Designing a minibinder against a Pseudomonas cytochrome c-type biogenesis protein

This site asks a binder to cover a greasy surface without stranding the charges around it. Phenylalanine, valine, proline and methionine side chains lie exposed on the target's strands and loops, with arginines close by that need either water or a polar partner. All structures and binding effects described here come from computer modelling, and none has been measured.

The target, possibly one domain of the full protein: MDYWTRLLAALPAQDASRSALEGGIARARENLAGQAAPVKAKALKVRVTLAASLKGNVQPGDSVFIFARAINGPAAPLAVKRITVADLPAEVEMSDADAMMPQLNLSNFAQVQLVARVSRAGQPTTGEWVGRSQPLASDIAAQQLVTIDSPDN

The starting binder, a helical protein of 71 residues: SEEEFERLFRKLLSLALQDNREAFFEELRKLGLSEDEFDKFMVVYMYIKEYGNEESYEFAYRFLRYVRESQ

Predicted starting complex, target first:
């Protein structure tokens, strides 16, 4: 259990955590009302592999989430695809079609990082596995390699 | 209704902040989500857990609104 979870559980109902929730809600309402952005489709070619040392730590049916996030901007996921460990090694393309929402996508950010994360439903938050790319231009044409090789603490 | 949306969002956010994955996804199963939408909520859960800040709350709020308006 991390610091934020323990802190929130120890606080009274009308505390700073409620204020942060209310602040986040108010910010989201304002953004929905006023948002507009130009969009161009970009496609990132990604090869995802699992480090050989981790084969005993995962099951073929475990989910692998592949996503992108901005380097020096909001850490929000800009594109998401899901495959399974059984699909690895896998070659996928990530584009604005994979955006979680139309106005928050790869085309809106110049530099991104690719992340591949193994995730199991019902497991504790510790013990998940991750791989990350170097920082990339969001319009890079060359295939990028992401190797899942690290614990996701 | 707007009131129901706000209650649902606050419940989901609270469950994610408590790291209560089981209860979070039990609530999601009540919403009739597509498989793709459900997978994306797993990413929302991870984003809230990793950062726990106004930006992550704002993202989650906007995504839940987007999904509900698509139904």

At the outset, the binder's third helix lays Met42, Val43 and Met46 against the target's Phe65, with the acids Asp39 and Glu50 meeting target arginines on either side. Its fourth helix sets aromatic rings against the target's loop from Met100 to Leu104. Each mutant is made from, and compared with, the best design so far, called the reference.

Mutant 1. Swapping tyrosine 51 to glutamine, glutamate 55 to leucine and arginine 62 to isoleucine is predicted to be strongly detrimental. In the reference, Tyr51 hydrogen-bonds to the target's Arg69, Glu55 to the backbone of its Ala75, and Arg62 to its Gln35. Leucine and isoleucine side chains cannot make such bonds, but the mutant has no reliable modelled pose, and no single swap can be blamed.

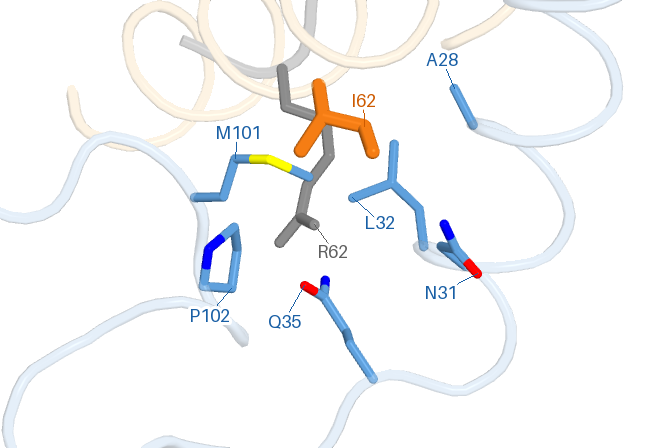
Arginine 62 to isoleucine near the target's Gln35 and Met101, with the old side chain gray, the new one orange and target residues blue. Throughout, dashed lines are the polar contacts of just the one model drawn; only those that persist from model to model count as bonds in the text.

Mutant 2. With a swap of glutamate 50 to glutamine, predicted affinity falls sharply. Glu50 forms salt bridges with the target's Arg69 and Arg117. Glutamine has almost the same shape but no charge, and the model no longer places the binder with confidence, which suggests that the negative charge is what matters.

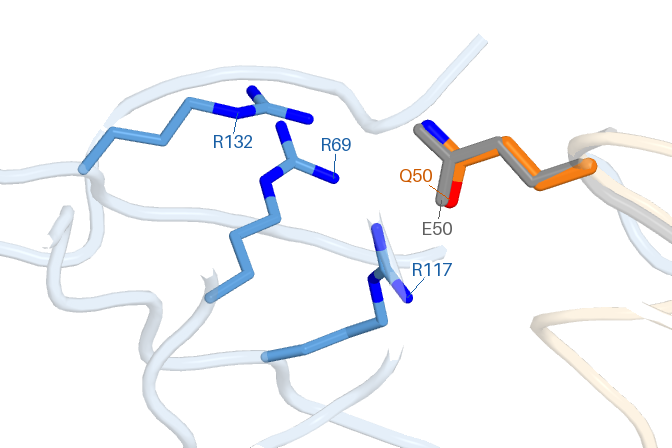
Glutamate 50 to glutamine, overlaid on the reference pose beside the target's Arg69, Arg117 and Arg132.

Mutant 3. Carrying leucine 17 to proline, glutamate 54 to phenylalanine and phenylalanine 59 to tyrosine, the binder is expected to bind far worse. Phe59 sits among the target's Ala76, Pro77, Met100, Met101 and Leu104, a nonpolar setting that may not suit a hydroxyl. Leu17 and Glu54 make little or no contact, though proline could break the first helix. No dependable pose emerges to separate these possibilities.

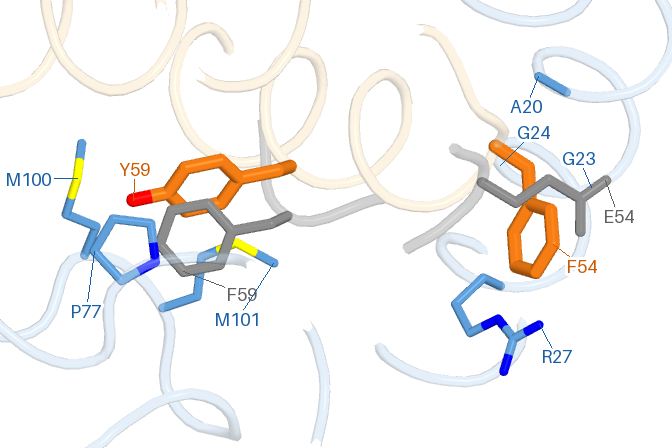
Phenylalanine 59 to tyrosine and glutamate 54 to phenylalanine, with the target's Arg27, Pro77, Met100 and Met101.

Mutant 4. Changing arginine 21 to glutamate, phenylalanine 25 to glutamate, methionine 46 to phenylalanine and arginine 62 to lysine seems to hurt predicted binding. Arg21 pairs with the target's Glu128, which an acid would repel, and flexible Met46 fits against the target's Phe65 and Arg117, where a rigid ring may not. The pose is uncertain, so both explanations are tentative.

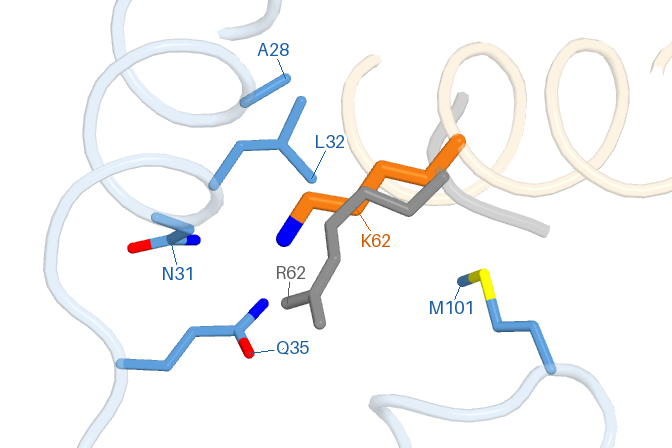
Arginine 62 to lysine near the target's Asn31, Gln35 and Met101.

Mutant 5. Swapping glutamine 18 to lysine, glutamate 58 to lysine and phenylalanine 63 to tyrosine makes the binder worse in the model. The charge reversal at 58 removes a salt bridge partner for the target's Arg27, while Phe63 acquires a hydroxyl beside the target's Met100 and Met101. Gln18 has no lasting contact. Without a settled pose, the cause stays open.

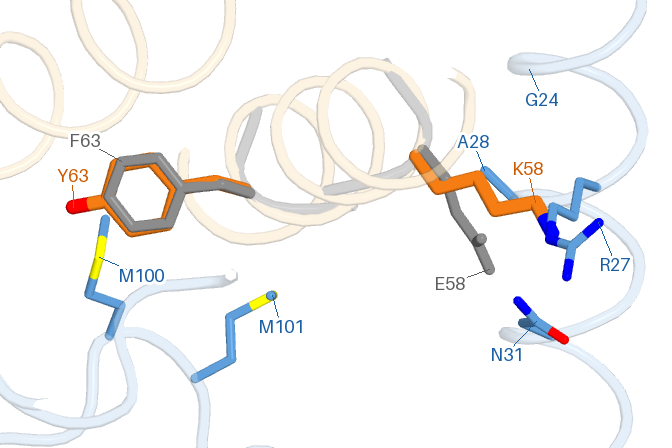
Glutamate 58 to lysine and phenylalanine 63 to tyrosine, overlaid on the reference pose near the target's Arg27, Met100 and Met101.

Mutant 6. For aspartate 39 to asparagine, lysine 40 to arginine, glutamate 50 to threonine and arginine 65 to tryptophan, the computed verdict is a large loss. Both of the third helix's salt-bridging acids are neutralized: Asp39, paired with the target's Arg82, and Glu50. The binder again lacks a credible pose. Given mutant 2, losing the charge at 50 could be enough, so little is learned about the other swaps.

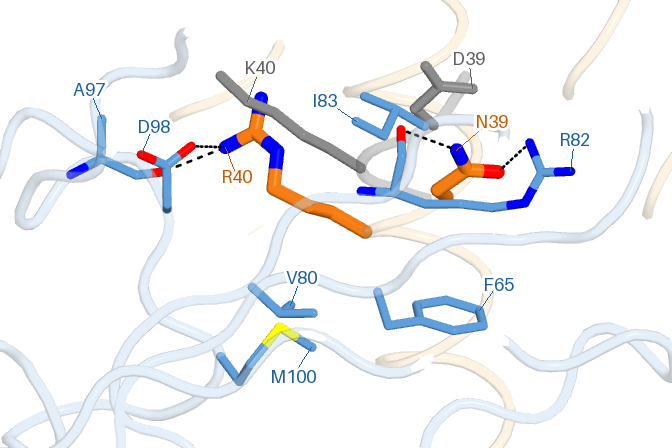
Lysine 40 to arginine and aspartate 39 to asparagine, with the target's Phe65, Arg82 and Met100.

Mutant 7. If tyrosine 47 goes to phenylalanine, glutamate 55 to tyrosine and glutamate 58 to aspartate, predicted affinity stays about where it is. Phe47 gives up a hydrogen bond to the backbone of the target's Ala76 but still covers its Ala75 to Pro77, and Tyr55 rests on its Ser17 and Pro74. The binder shifts, and Asp58 loses the link to the target's Arg27. At 47, the ring may matter more than the hydroxyl. The reference is unchanged.

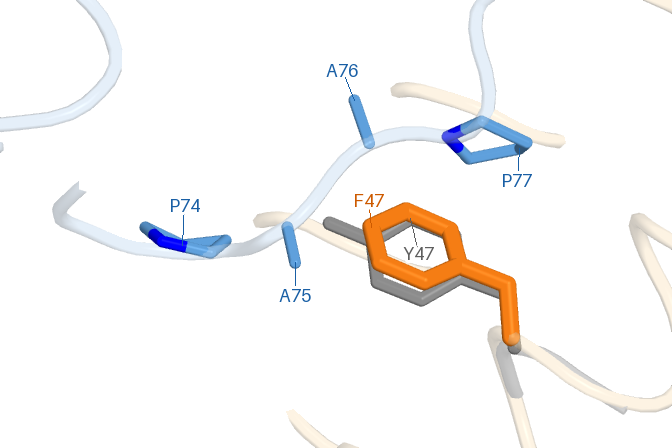
Tyrosine 47 to phenylalanine, overlaid on the mutant's pose beside the target's Pro74 to Pro77.

Mutant 8. With arginine 21 to tyrosine in place, the modelled binder binds better. Arg21 bonds to the backbone of the target's Arg120 and pairs with its Glu128, whereas Tyr21 packs against its Gln123. The binder's Tyr45 also reaches the target's Pro124, and Lys40 its Val80. Packing along this loop appears to be worth more than the salt bridge. This mutant becomes the reference.

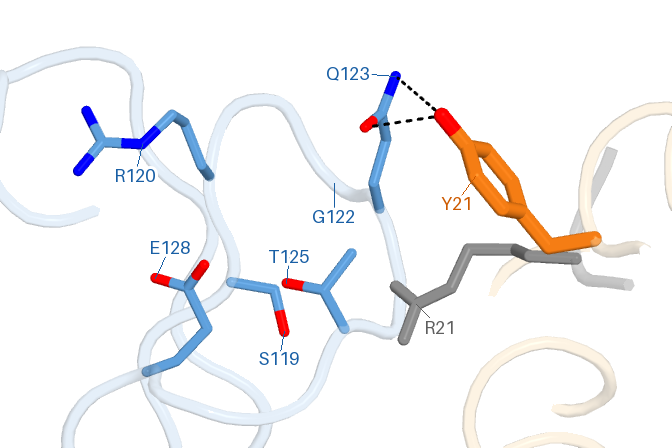
Arginine 21 to tyrosine near the target's Arg120, Gln123 and Glu128.

Mutant 9. The leucine 8 to threonine swap appears to hurt predicted binding badly. Leu8, in the first helix, makes no steady contact with the target, so contacts do not explain why the pose becomes unreliable. An effect on the binder's own packing is possible.

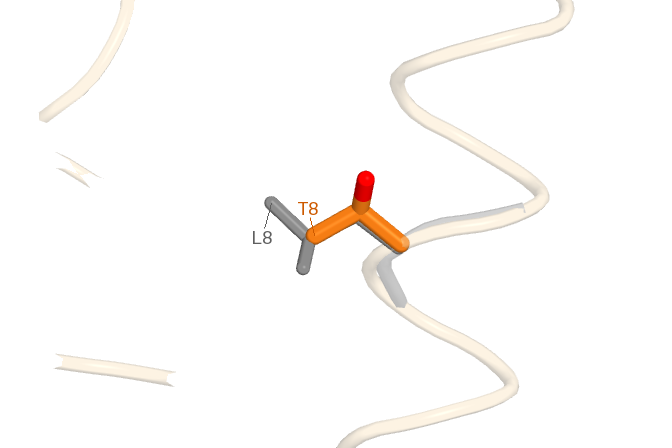
Leucine 8 to threonine, overlaid on the reference pose, with no target residue near enough to draw.

Mutant 10. Swapping valine 43 to threonine makes predicted binding much weaker. Val43 nests among the target's Phe65, Pro77 and Val80. Threonine keeps the branched shape but replaces a methyl with a hydroxyl, and no firm pose survives. The likely cost is burying a polar group among nonpolar neighbours.

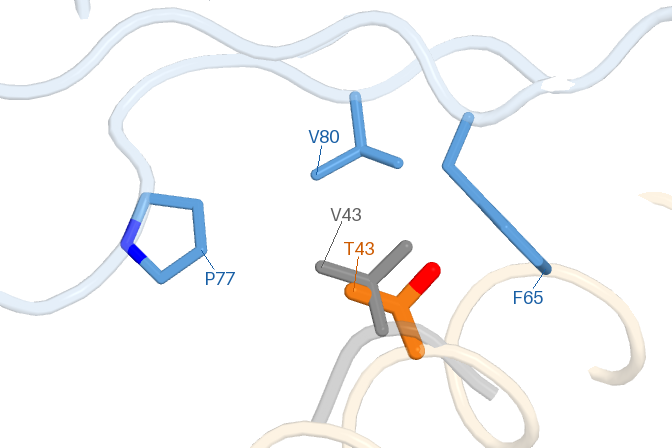
Valine 43 to threonine against the target's Phe65, Pro77 and Val80.

Mutant 11. The combination of lysine 30 to arginine, valine 44 to threonine, glutamate 58 to arginine and tyrosine 61 to arginine is computed to be beneficial. Glu58 gives up the target's Arg27, Ala28 and Asn31, and Tyr61 gives up its Trp4, while positions 30 and 44 stay marginal. The binder repositions, bringing Val43 onto the target's Phe67 and Glu50 into a salt bridge with its Arg132. The gain may lie in this new seating. All four swaps enter the reference.

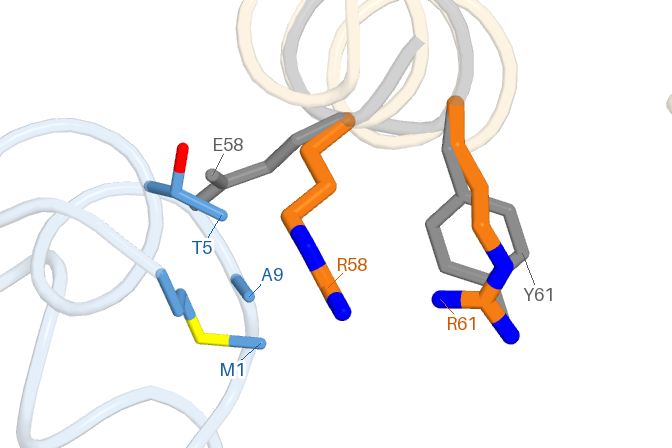
Glutamate 58 and tyrosine 61 to arginine, overlaid on the mutant's pose with the target's Met1, Thr5 and Ala9.

Mutant 12. On changing tyrosine 45 to methionine, affinity is expected to drop steeply. Tyr45 now only grazes the target's Thr125, too little to explain the loss of a trustworthy pose. The ring may instead support the binder's own helices.

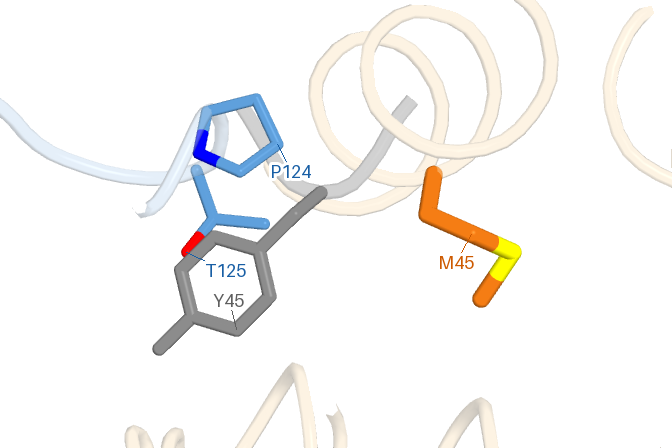
Tyrosine 45 to methionine near the target's Pro124 and Thr125.

Mutant 13. With threonine 44 to methionine, tyrosine 47 to methionine, phenylalanine 59 to tryptophan and tyrosine 66 to leucine, the binder is predicted to bind far worse. Tyr47 loses its ring over the target's Ala75 to Pro77, and Tyr66 its ring over the target's Met101 and Pro102. Tryptophan may also overfill the space around Phe59. No convincing pose is found, and the swaps cannot be judged separately.

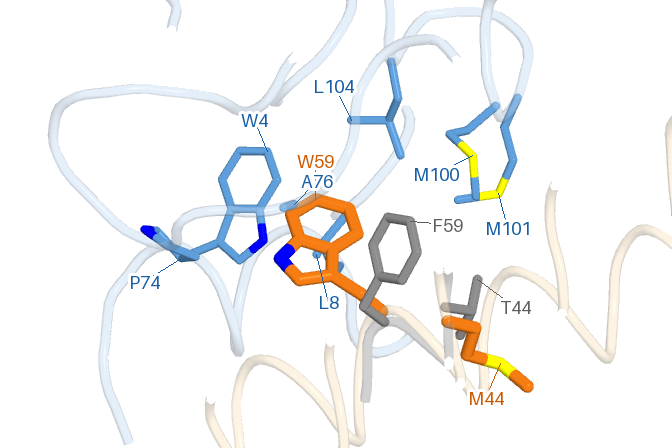
Phenylalanine 59 to tryptophan and threonine 44 to methionine, overlaid on the reference pose near the target's Trp4, Ala76 and Met100.

Mutant 14. Changing phenylalanine 5 to leucine, isoleucine 48 to valine and glutamate 50 to aspartate seems to help in the model. The pose shifts, and the shorter Asp50 keeps salt bridges to the target's Arg69 and Arg117 while losing Arg132. Neither 5 nor 48 holds a contact, so the gain has no evident source, though the result fits a need for negative charge at 50. All three swaps are carried forward.

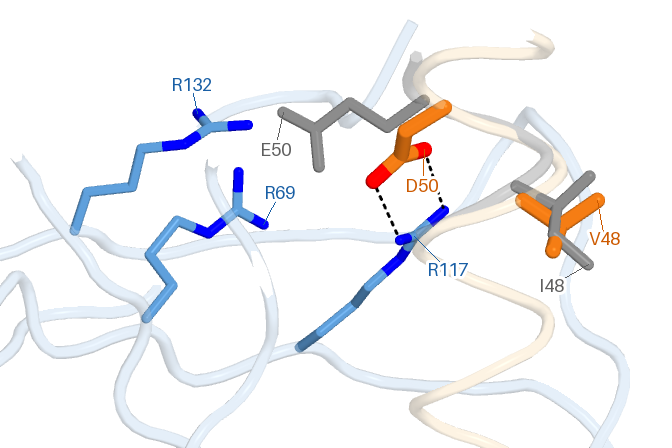
Glutamate 50 to aspartate and isoleucine 48 to valine, with the target's Arg69, Arg117 and Arg132.

Mutant 15. Swapping leucine 8 to threonine, phenylalanine 25 to isoleucine and arginine 62 to glutamate makes predicted binding stronger. As the binder resettles, Ile25 packs on the target's Pro124, which Phe25 only brushes. Position 62 moves from the target's Met101 to its Tyr3 and Leu7, and the binder's Met46 and Lys49 reach the target's Thr125. Thr8 still has no steady contact, and its cost in mutant 9 evidently depends on context. This becomes the reference.

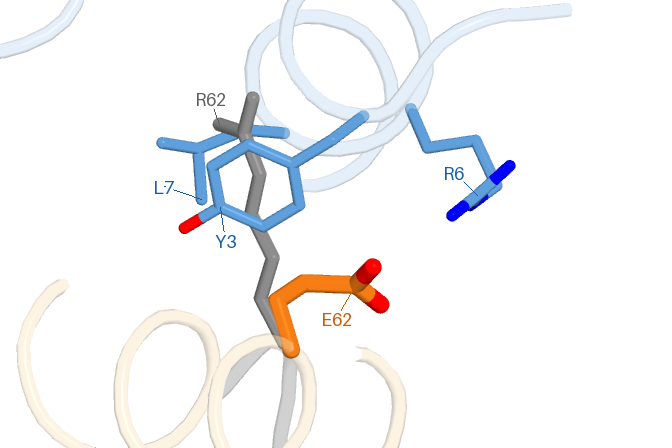
Arginine 62 to glutamate, overlaid on the mutant's pose near the target's Tyr3, Arg6 and Leu7.

Mutant 16. For aspartate 19 to asparagine, the predicted effect is beneficial. This loop position goes from no steady contact to skimming the target's Thr126. The larger changes are nearby: the binder's Tyr21 now packs on Thr126, and its Lys49 hydrogen-bonds to the side chain and backbone of the target's Thr125. Removing the charge may let the binder sit closer to this loop. Asn19 joins the reference.

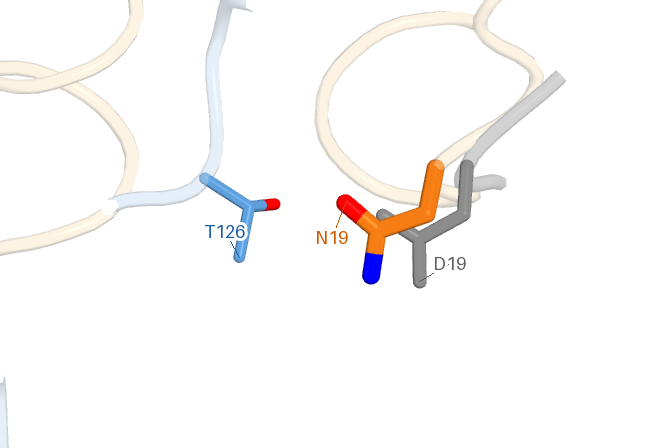
Aspartate 19 to asparagine beside the target's Thr126.

Mutant 17. If tyrosine 21 goes to methionine, modelled affinity decreases. Tyr21 lies along the target's Gly122, Gln123 and Pro124, and both packs on and hydrogen-bonds to its Thr126. Met21 touches only Thr125, and the binder's Phe24 and Lys49 lose their packing and hydrogen bonds there. Since tyrosine also outperforms arginine, a ring with a hydroxyl seems to suit this loop better than a flexible chain.

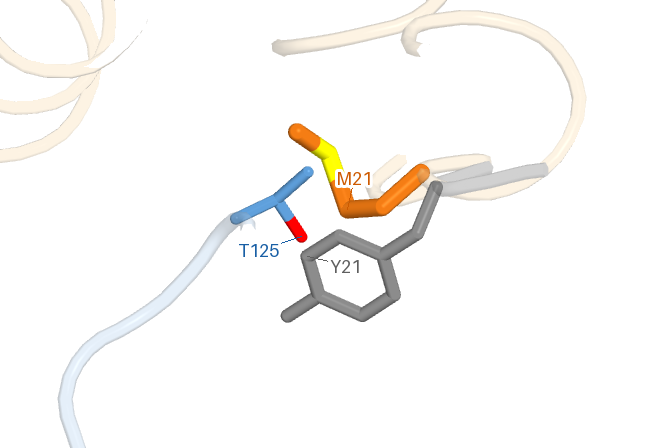
Tyrosine 21 to methionine, overlaid on the mutant's pose beside the target's Thr125.

Mutant 18. With phenylalanine 63 to histidine in place, the binder is expected to bind about as well. His63 keeps the target's Met100 but loses its Met101. The binder's Lys40 trades the target's Val80 for Asp98 and Ala99, and Val43 reaches Met100, which may compensate. Position 63 seems to tolerate a smaller, more polar ring. The reference keeps Phe63.

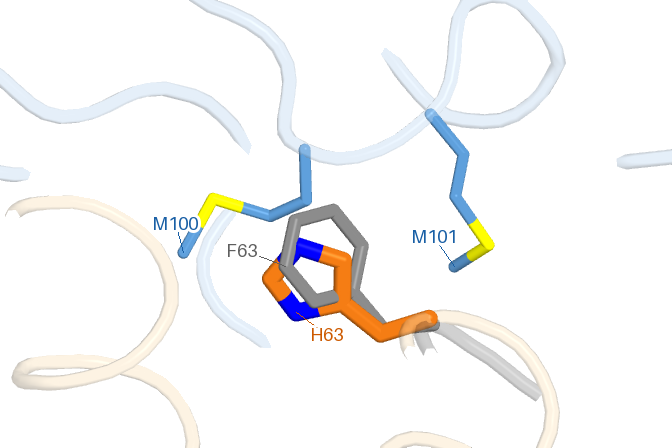
Phenylalanine 63 to histidine, overlaid on the mutant's pose near the target's Met100 and Met101.

Mutant 19. The glutamate 62 to isoleucine swap looks very harmful to predicted binding. Glu62 packs on the target's Tyr3 and Trp4, and the isoleucine mutant has no well-defined pose. Arginine and glutamate both serve here in earlier references, so a long, flexible polar side chain may fit better than a branched hydrophobic one, although lysine appears in the weaker mutant 4.

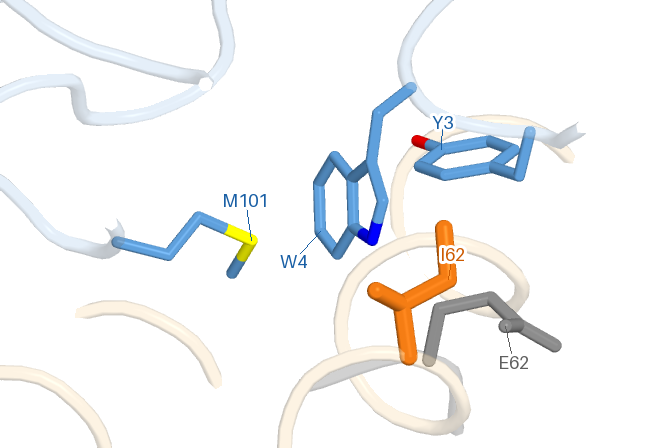
Glutamate 62 to isoleucine, overlaid on the reference pose with the target's Tyr3, Trp4 and Met101.

The best design is mutant 16, which accumulates the swaps of mutants 8, 11, 14, 15 and 16. It has a confidently modelled interface and is predicted to bind far better than the start.

Its sequence: SEEELERTFRKLLSLALQNNYEAFIEELRRLGLSEDEFDKFMVTYMYVKDYGNEESYRFAREFLRYVRESQ

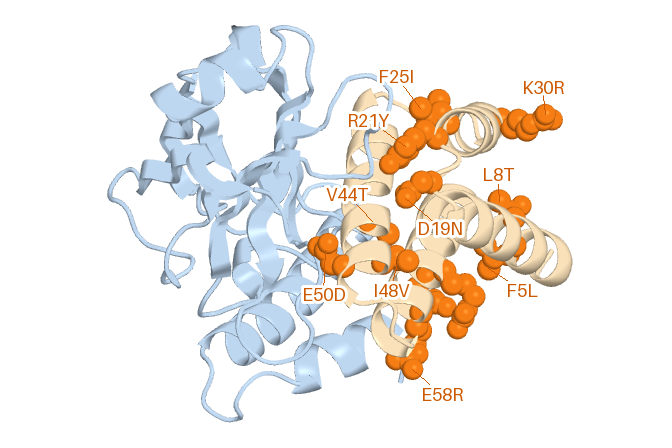
The whole final complex, with the target pale blue, the binder pale orange and side chains that differ from the start as orange spheres.

The predictions favor a nonpolar centre with an acid at each end. The binder's Val43 sits on the target's Phe65, Phe67, Pro77 and Val80, supported by Met42 and Met46. Position 50 needs a negative charge, glutamate or aspartate, facing the target's Arg117. Asp39 pairs with the target's Arg82, though it is never tested alone.

Around that centre, the favored designs keep rings at binder positions 47, 59, 63 and 66, covering the target's Ala75 to Pro77 and Met100 to Leu104. Phenylalanine appears acceptable at 47 and histidine at 63, while larger rings at 59 occur only in weaker, multiply changed mutants. The target's loop from Gly122 to Thr126 is best met by Tyr21, with Phe24 and Ile25 packing, Lys49 hydrogen-bonding and a neutral Asn19 alongside. Glu62 lies against the target's Tyr3 and Trp4.

The predictions argue against a hydroxyl at 43, a neutral residue at 50, methionine at 21 or 45, and isoleucine at 62. They also favor caution with residues such as Leu8 and Tyr45, where a single swap can undo the modelled complex despite little or no contact with the target.